Editing a nanobody against a bacterial PC4 domain protein

The target is a bacterial transcriptional coactivator p15 (PC4) C-terminal domain-containing protein.

Target sequence: MSSTVEDLTIHYEEDGQIIVKELDKEVLTKGAWTTIMFRYQQLDRKTEEYGKDMYTIRRFRKMKGEYRPQSKFNISSPAQARKIIDALEGWLKDVEE

Starting nanobody, numbered sequentially like the target: QVQLQESGGGLVQAGGSLRLSCAASGRTFHRLNVGWYRQAPGKERELVATITSGGITNYADSVRGRFTIARDNAKNTVYLQMNSLNPEDTAVYYCNAEEIIFYLGEIKTYWGQGTQVTVSS

Structure prediction before any mutation:
Amino acid sequence: MSSTVEDLTIHYEEDGQIIVKELDKEVLTKGAWTTIMFRYQQLDRKTEEYGKDMYTIRRFRKMKGEYRPQSKFNISSPAQARKIIDALEGWLKDVEE
Amino acid sequence: QVQLQESGGGLVQAGGSLRLSCAASGRTFHRLNVGWYRQAPGKERELVATITSGGITNYADSVRGRFTIARDNAKNTVYLQMNSLNPEDTAVYYCNAEEIIFYLGEIKTYWGQGTQVTVSS
Repeated sequence: MSSTVEDLTIHYEEDGQIIVKELDKEVLTKGAWTTIMFRYQQLDRKTEEYGKDMYTIRRFRKMKGEYRPQSKFNISSPAQARKIIDALEGWLKDVEE
Repeated sequence: QVQLQESGGGLVQAGGSLRLSCAASGRTFHRLNVGWYRQAPGKERELVATITSGGITNYADSVRGRFTIARDNAKNTVYLQMNSLNPEDTAVYYCNAEEIIFYLGEIKTYWGQGTQVTVSS
């Protein structure tokens, strides 16, 4: 049951084997609409090794005391993450605070 | 990977009571949100009652005070106690379950085959 932000995880095991290994979690916004970025690795079933770092941005809505997934965006590699970072940094240079 | 089996339907006279059961297969019952829906001939399927994995209940206005939804996690079963039945409660009753799969960011939905409830006047 996922009733708090602290309970939200993408860690997943099947038959005692970790399929998705959550490495880190960054809460970007918190409230009735909660956005969390996770860093994780996935088990490669063929090699039985965990692959490269991957990232996912997950948005949740709290409804009747329970967080429900609303949307996601997967960032499949550090290279893809770098492209996103570079684009955002470029746009933010012109933004007045 | 979750299968739902309804039971307990049948014929009952107006004013009577019936208890429906929805048994769920698999090891994920404790994470399921479960609900009962019903569909009368010629009408759209409508929500009757829901119970979350944490035990929070909700009822349609038409059944509030007469129907009670409850879950028994030890038996992997959700019950719908239906009291003060009237002919307008006649319908096929369907069990529905939602499994929130956080690692995929998805909600899987499961339906039973339904059980007939007929209330005679």

All structures and changes in binding described here are computed, and none has been checked by measurement.

The first mutant carries the nanobody edits N33→H, F102→R and Y103→M. N33, in CDR1, hydrogen-bonds to target E66. In CDR3, F102 rests against target S2, L8 and F60, and Y103 against I10 and Y12; both form backbone hydrogen bonds to R58. The mutant is predicted to bind far worse, with no reliable placement on the target. Putting a charge among hydrophobic side chains may contribute, and the starting sequence remains the working design.

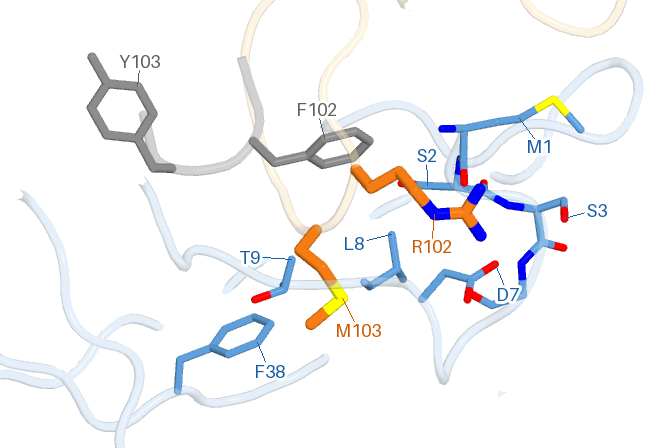
F102→R and Y103→M, overlaid on the starting pose near target S2, L8 and F38, with old side chains gray, new ones orange and target residues blue. Dashes in these pictures mark polar contacts in a single prediction; the discussion ignores those that don't recur across predictions.

Next come G54→S in CDR2 and G105→Y in CDR3. G54 grazes target M1, while G105 brushes R58, P69 and K72. Predicted binding is greatly reduced, and the pose is uncertain. Tyrosine may crowd a spot suited to glycine, although the serine could also matter.

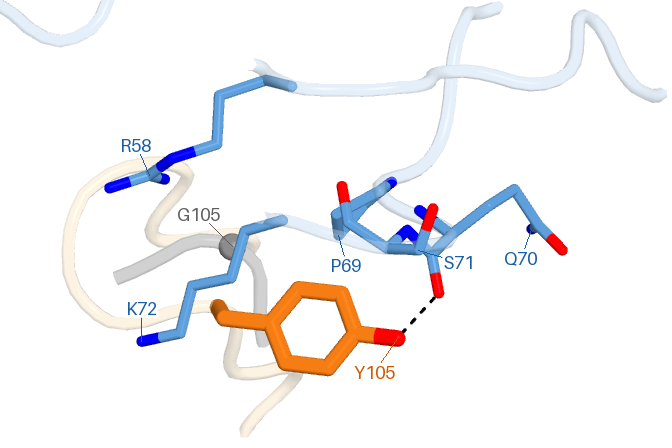
G105→Y beside target R58, P69 and K72.

F102→V and Y103→L replace the rings that meet the target's L8/F60 and I10/Y12 patches. The pair is predicted to be strongly deleterious, leaving no dependable complex. Both replacements are hydrophobic, so shape and reach probably matter as well.

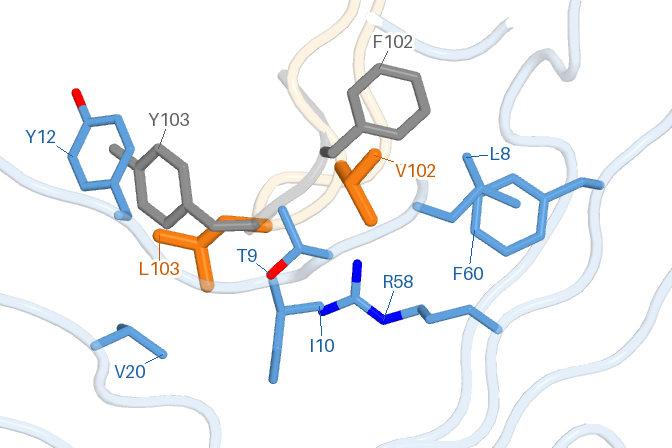
F102→V and Y103→L among target L8, I10, Y12 and F60.

Another mutant combines S53→Y, I56→L and I107→K. In CDR2, S53 lightly touches target M1 and E66, and I56 skims K64; in CDR3, I107 lies against R68 and P69. It is predicted to bind much worse and cannot be placed with confidence. One possible cause is repulsion between the new lysine and R68.

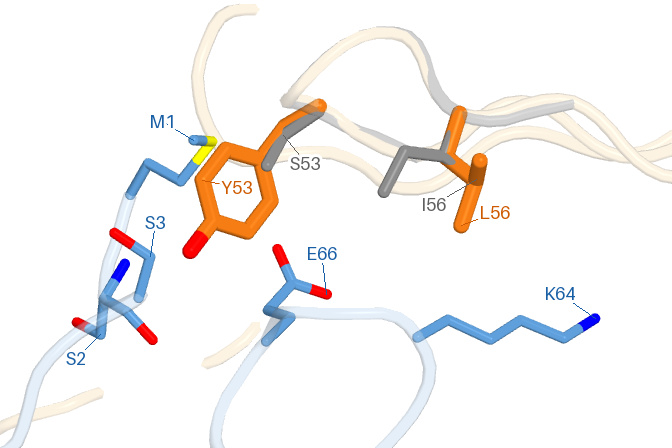
S53→Y and I56→L, overlaid on the starting pose near target M1, K64 and E66.

E98→I and Y103→M alter the CDR3 glutamate that forms a salt bridge with target R68 and the tyrosine that covers I10 and Y12. Predicted binding falls sharply, and no clear pose emerges. Losing either the charge pair or the ring could account for this.

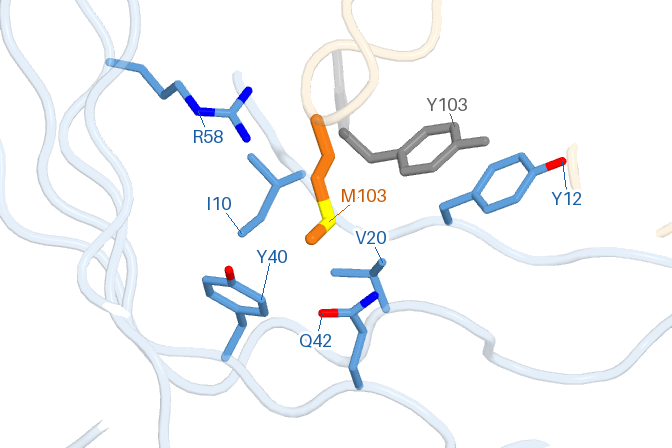
Y103→M near target I10, Y12 and R58.

N33→H alone changes the hydrogen-bond partner of target E66. The edit is predicted to be deleterious. Histidine still bonds to E66, so the contacts do not explain the loss; its ring may simply fit less well than the smaller amide.

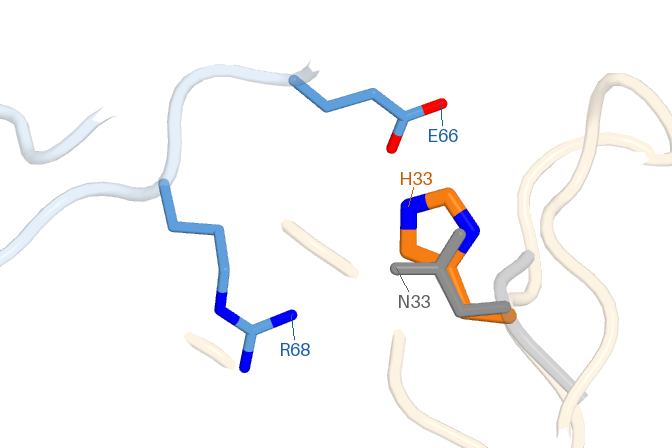
N33→H beside target E66 and R68.

F102→L, Y103→D and L104→Q change consecutive CDR3 residues: the rings on the target's hydrophobic patches, and a leucine whose backbone hydrogen-bonds to target K72. This mutant is predicted to bind far worse, with its position unresolved. Aspartate seems a poor partner for I10 and Y12, though its effect is not isolated.

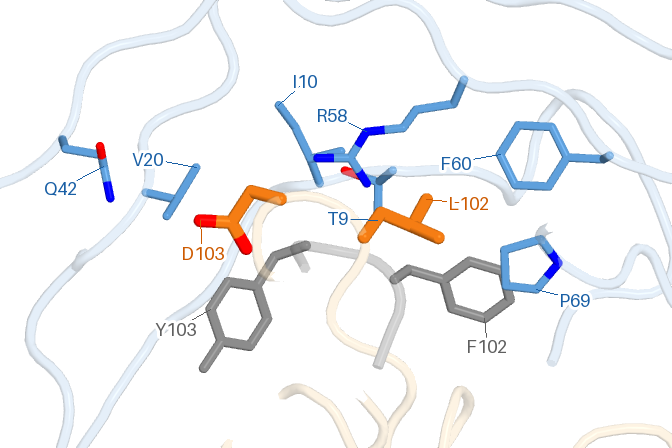
F102→L and Y103→D near target I10, R58 and F60.

T52→W changes a CDR2 threonine that has no stable contact with the target. Predicted binding is improved. The tryptophan lies against target M63, K64, E66 and R68, while nanobody I56 settles against K64 and I100 gains contact with R68. The broad ring probably covers unused surface, including the nonpolar stems of those charged side chains. W52 enters the working design.

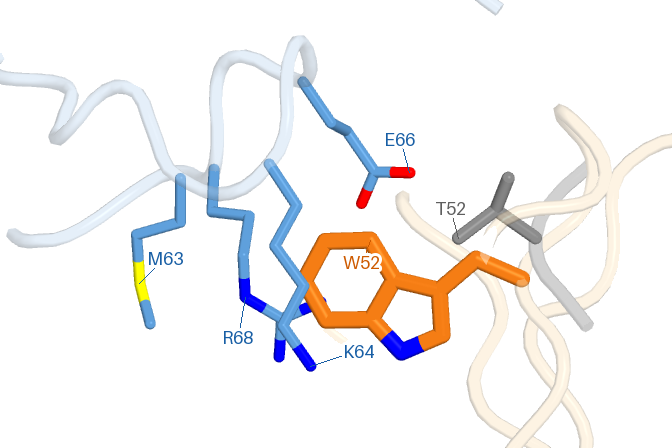
T52→W with target M63, K64, E66 and R68.

N33→S and I56→V shorten the residues that meet target E66 and K64, respectively. The mutant is predicted to bind worse. Neither new side chain holds a steady contact, which suggests that both fall short of their partners.

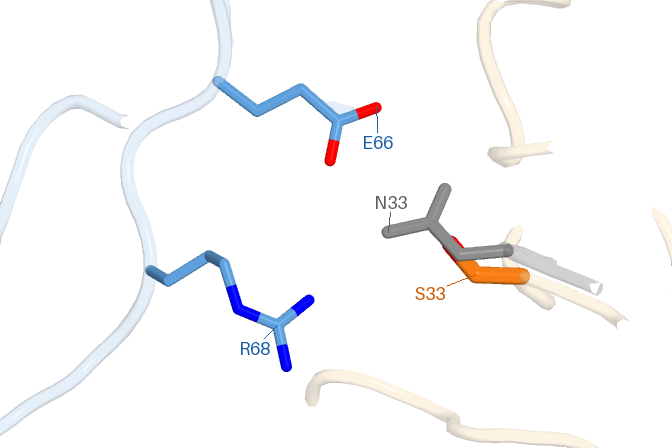
N33→S near target E66 and R68.

N33→M, F102→L and L104→G together change the hydrogen bonder to target E66, the ring on L8 and F60, and the residue whose backbone meets K72. They are predicted to be highly deleterious, and the pose is unreliable. Methionine cannot reproduce the amide's hydrogen bond, and glycine may loosen CDR3.

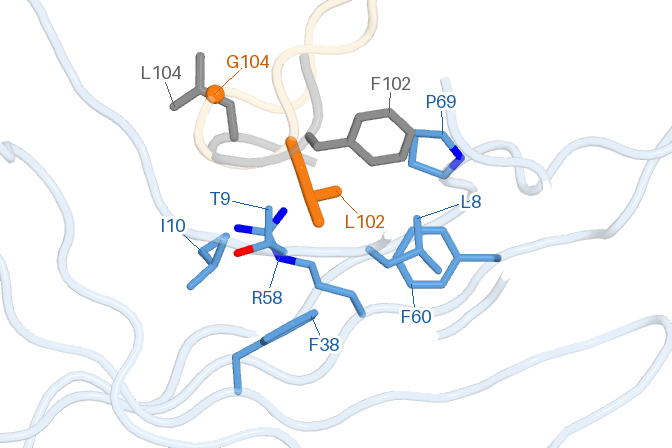
F102→L and L104→G near target L8, R58 and F60.

L104→N is a single edit at the residue whose backbone bonds to target K72. Predicted binding is greatly reduced. That bond survives, but nanobody E106 loses its salt bridge to K72, I100 leaves E66, and I56 moves from K64 to G65. F102 gains P69 and Y103 gains V20, evidently without compensating. Leucine may help set the loop's shape, so even a residue that contacts through its backbone can have an important side chain.

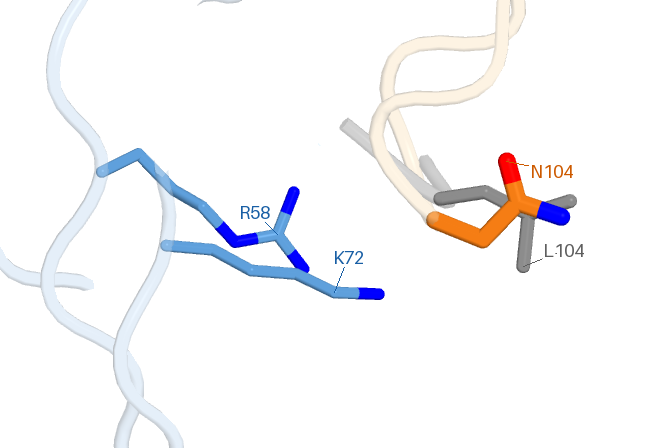
L104→N beside target R58 and K72.

Y103→R and G105→L replace the tyrosine on target I10 and Y12 and the glycine near R58, P69 and K72. The mutant is predicted to bind much worse and finds no convincing pose. Positive charge near R58, or crowding at position 105, could be responsible.

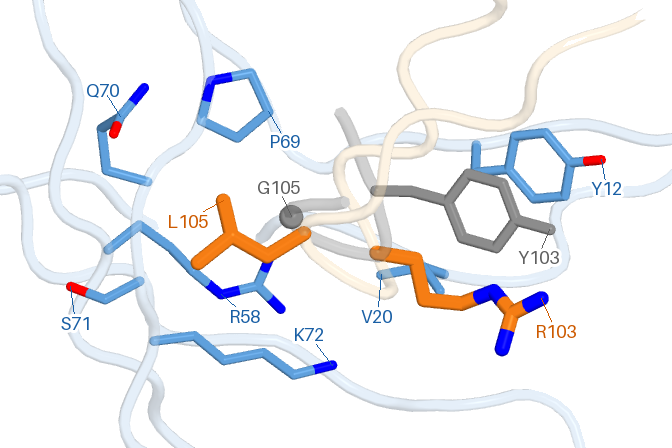
Y103→R and G105→L near target Y12, R58 and K72.

T50→V changes a CDR2 residue that grazes target K64, and I107→L changes the side chain resting on R68 and P69. Predicted binding is reduced. V50 makes no lasting contact, L107 only skims R68, and nanobody W52 loses M63. Leucine and isoleucine are isomers, so branching may matter at 107, although the valine could share the blame.

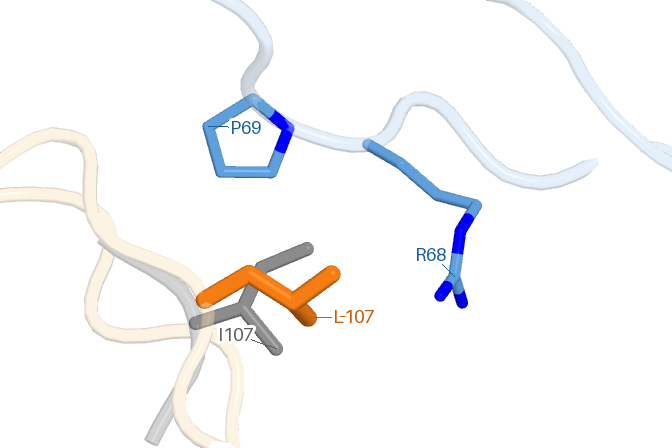
I107→L beside target R68 and P69.

In the next mutant, W52→Y changes the ring spanning target M63 to R68, while I100→W and I107→D change the isoleucines on R68 and P69; I100 also touches E66. The combination is predicted to be strongly deleterious, with no trustworthy pose. All three edits border R68 and may disrupt a close nonpolar fit around it.

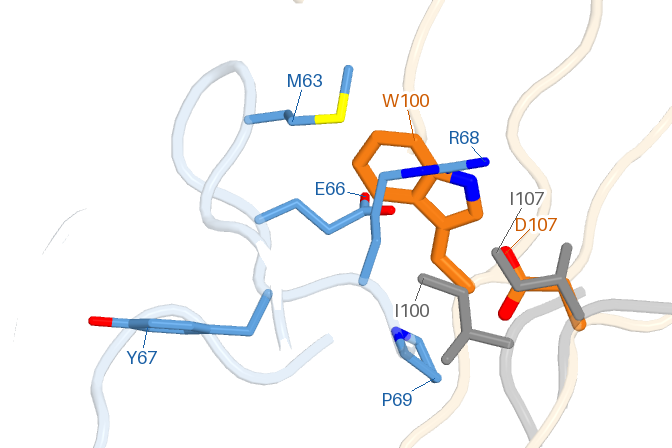
I100→W and I107→D, overlaid on the working design's pose near target E66, R68 and P69.

N58→D changes a nanobody CDR2 residue at the fringe of target K64, and F102→L changes the ring on S2, L8 and F60. This mutant is predicted to bind better and becomes the working design. L102 keeps L8 and the backbone bond to target R58 but gives up S2 and F60, while D58 still only grazes K64. The contacts do not explain the gain, though aspartate may attract the lysine from a distance. Leucine is evidently tolerated at 102 here, so the earlier mutants containing it may have suffered from their other edits.

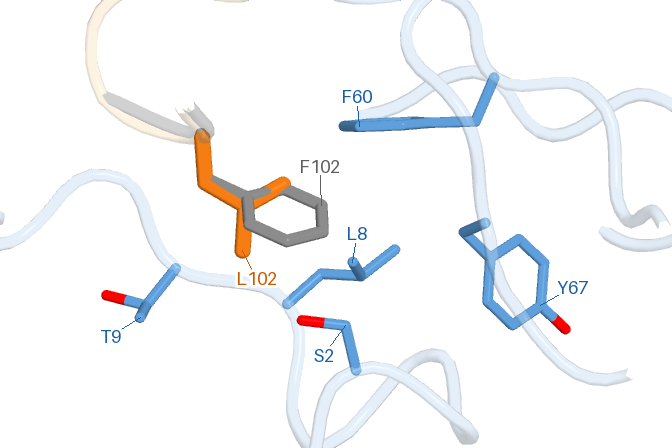
F102→L near target S2, L8 and F60.

I56→R, Y103→F and G105→D alter the contact with target K64, the ring on I10 and Y12, and the glycine near R58 and K72. Predicted binding is much reduced. The pose shifts and new contacts appear: R56 bonds to the backbone of K64, F103 reaches V20 and Q42, and D105 forms salt bridges with R58 and K72. However, the backbone bonds from nanobody positions 103 and 104 vanish, W52 leaves K64, and L102 trades L8 for F60 and P69. The new charge pairs apparently cannot repay the loss of the original fit.

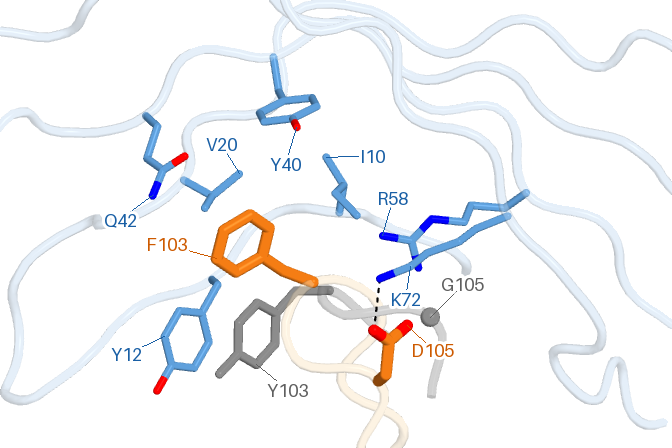
Y103→F and G105→D among target I10, Y12, R58 and K72.

N33→T, S53→G and I107→F change the hydrogen bonder to target E66, a serine that brushes the same glutamate, and the isoleucine on R68 and P69. The mutant is predicted to bind far worse, and its placement is doubtful. Threonine may be too short or phenylalanine too bulky, but the effects cannot be separated.

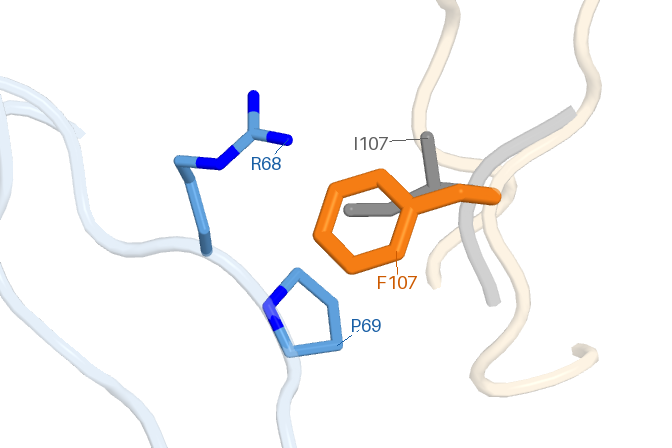
I107→F, overlaid on the working design's pose beside target R68 and P69.

H30→S in CDR1 and G54→N in CDR2 change residues with no steady target contact, while I56→Y changes one lying against target K64. The set is predicted to be beneficial and is carried forward. N54 hydrogen-bonds to the backbone of K64, Y56 rests against that lysine, and S30 stays free. A closer grip on K64 is a plausible explanation, though no single edit can take the credit.

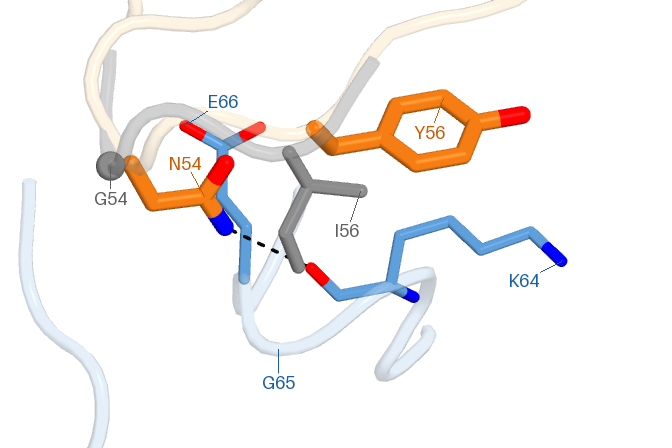
G54→N and I56→Y beside target K64, G65 and E66.

This working design is the best overall, carrying H30→S, T52→W, G54→N, I56→Y, N58→D and F102→L. It is predicted to bind far better than the start, with a confidently modelled interface.

Final nanobody: QVQLQESGGGLVQAGGSLRLSCAASGRTFSRLNVGWYRQAPGKERELVATIWSNGYTDYADSVRGRFTIARDNAKNTVYLQMNSLNPEDTAVYYCNAEEIILYLGEIKTYWGQGTQVTVSS

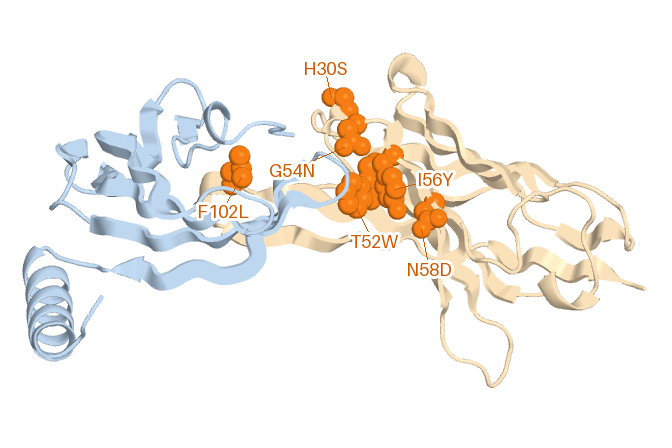
The final complex, with the target pale blue, the nanobody pale orange and side chains that differ from the start as orange spheres.

For this target, the predictions favor preserving the shape of CDR3 while extending the reach of CDR2. In CDR3, they favor a hydrophobic residue such as leucine at 102 against target L8, tyrosine at 103 against I10 and Y12, and leucine at 104, with backbone bonds to R58 and K72. Isoleucines at 100 and 107 cover target R68 and P69, and glutamates at 98 and 106 pair with R68 and K72. In CDR1, asparagine at 33 suits target E66.

In CDR2, the clearest predicted gain is a large ring at 52 across target M63, K64, E66 and R68, with a hydrogen-bonding amide at 54 and an aromatic side chain at 56 flanking K64. The predictions argue against asparagine at 104 and histidine at 33. From combined edits alone, they also discourage replacing Y103, G105 or I107, and adding charge pairs at the expense of the backbone hydrogen bonds.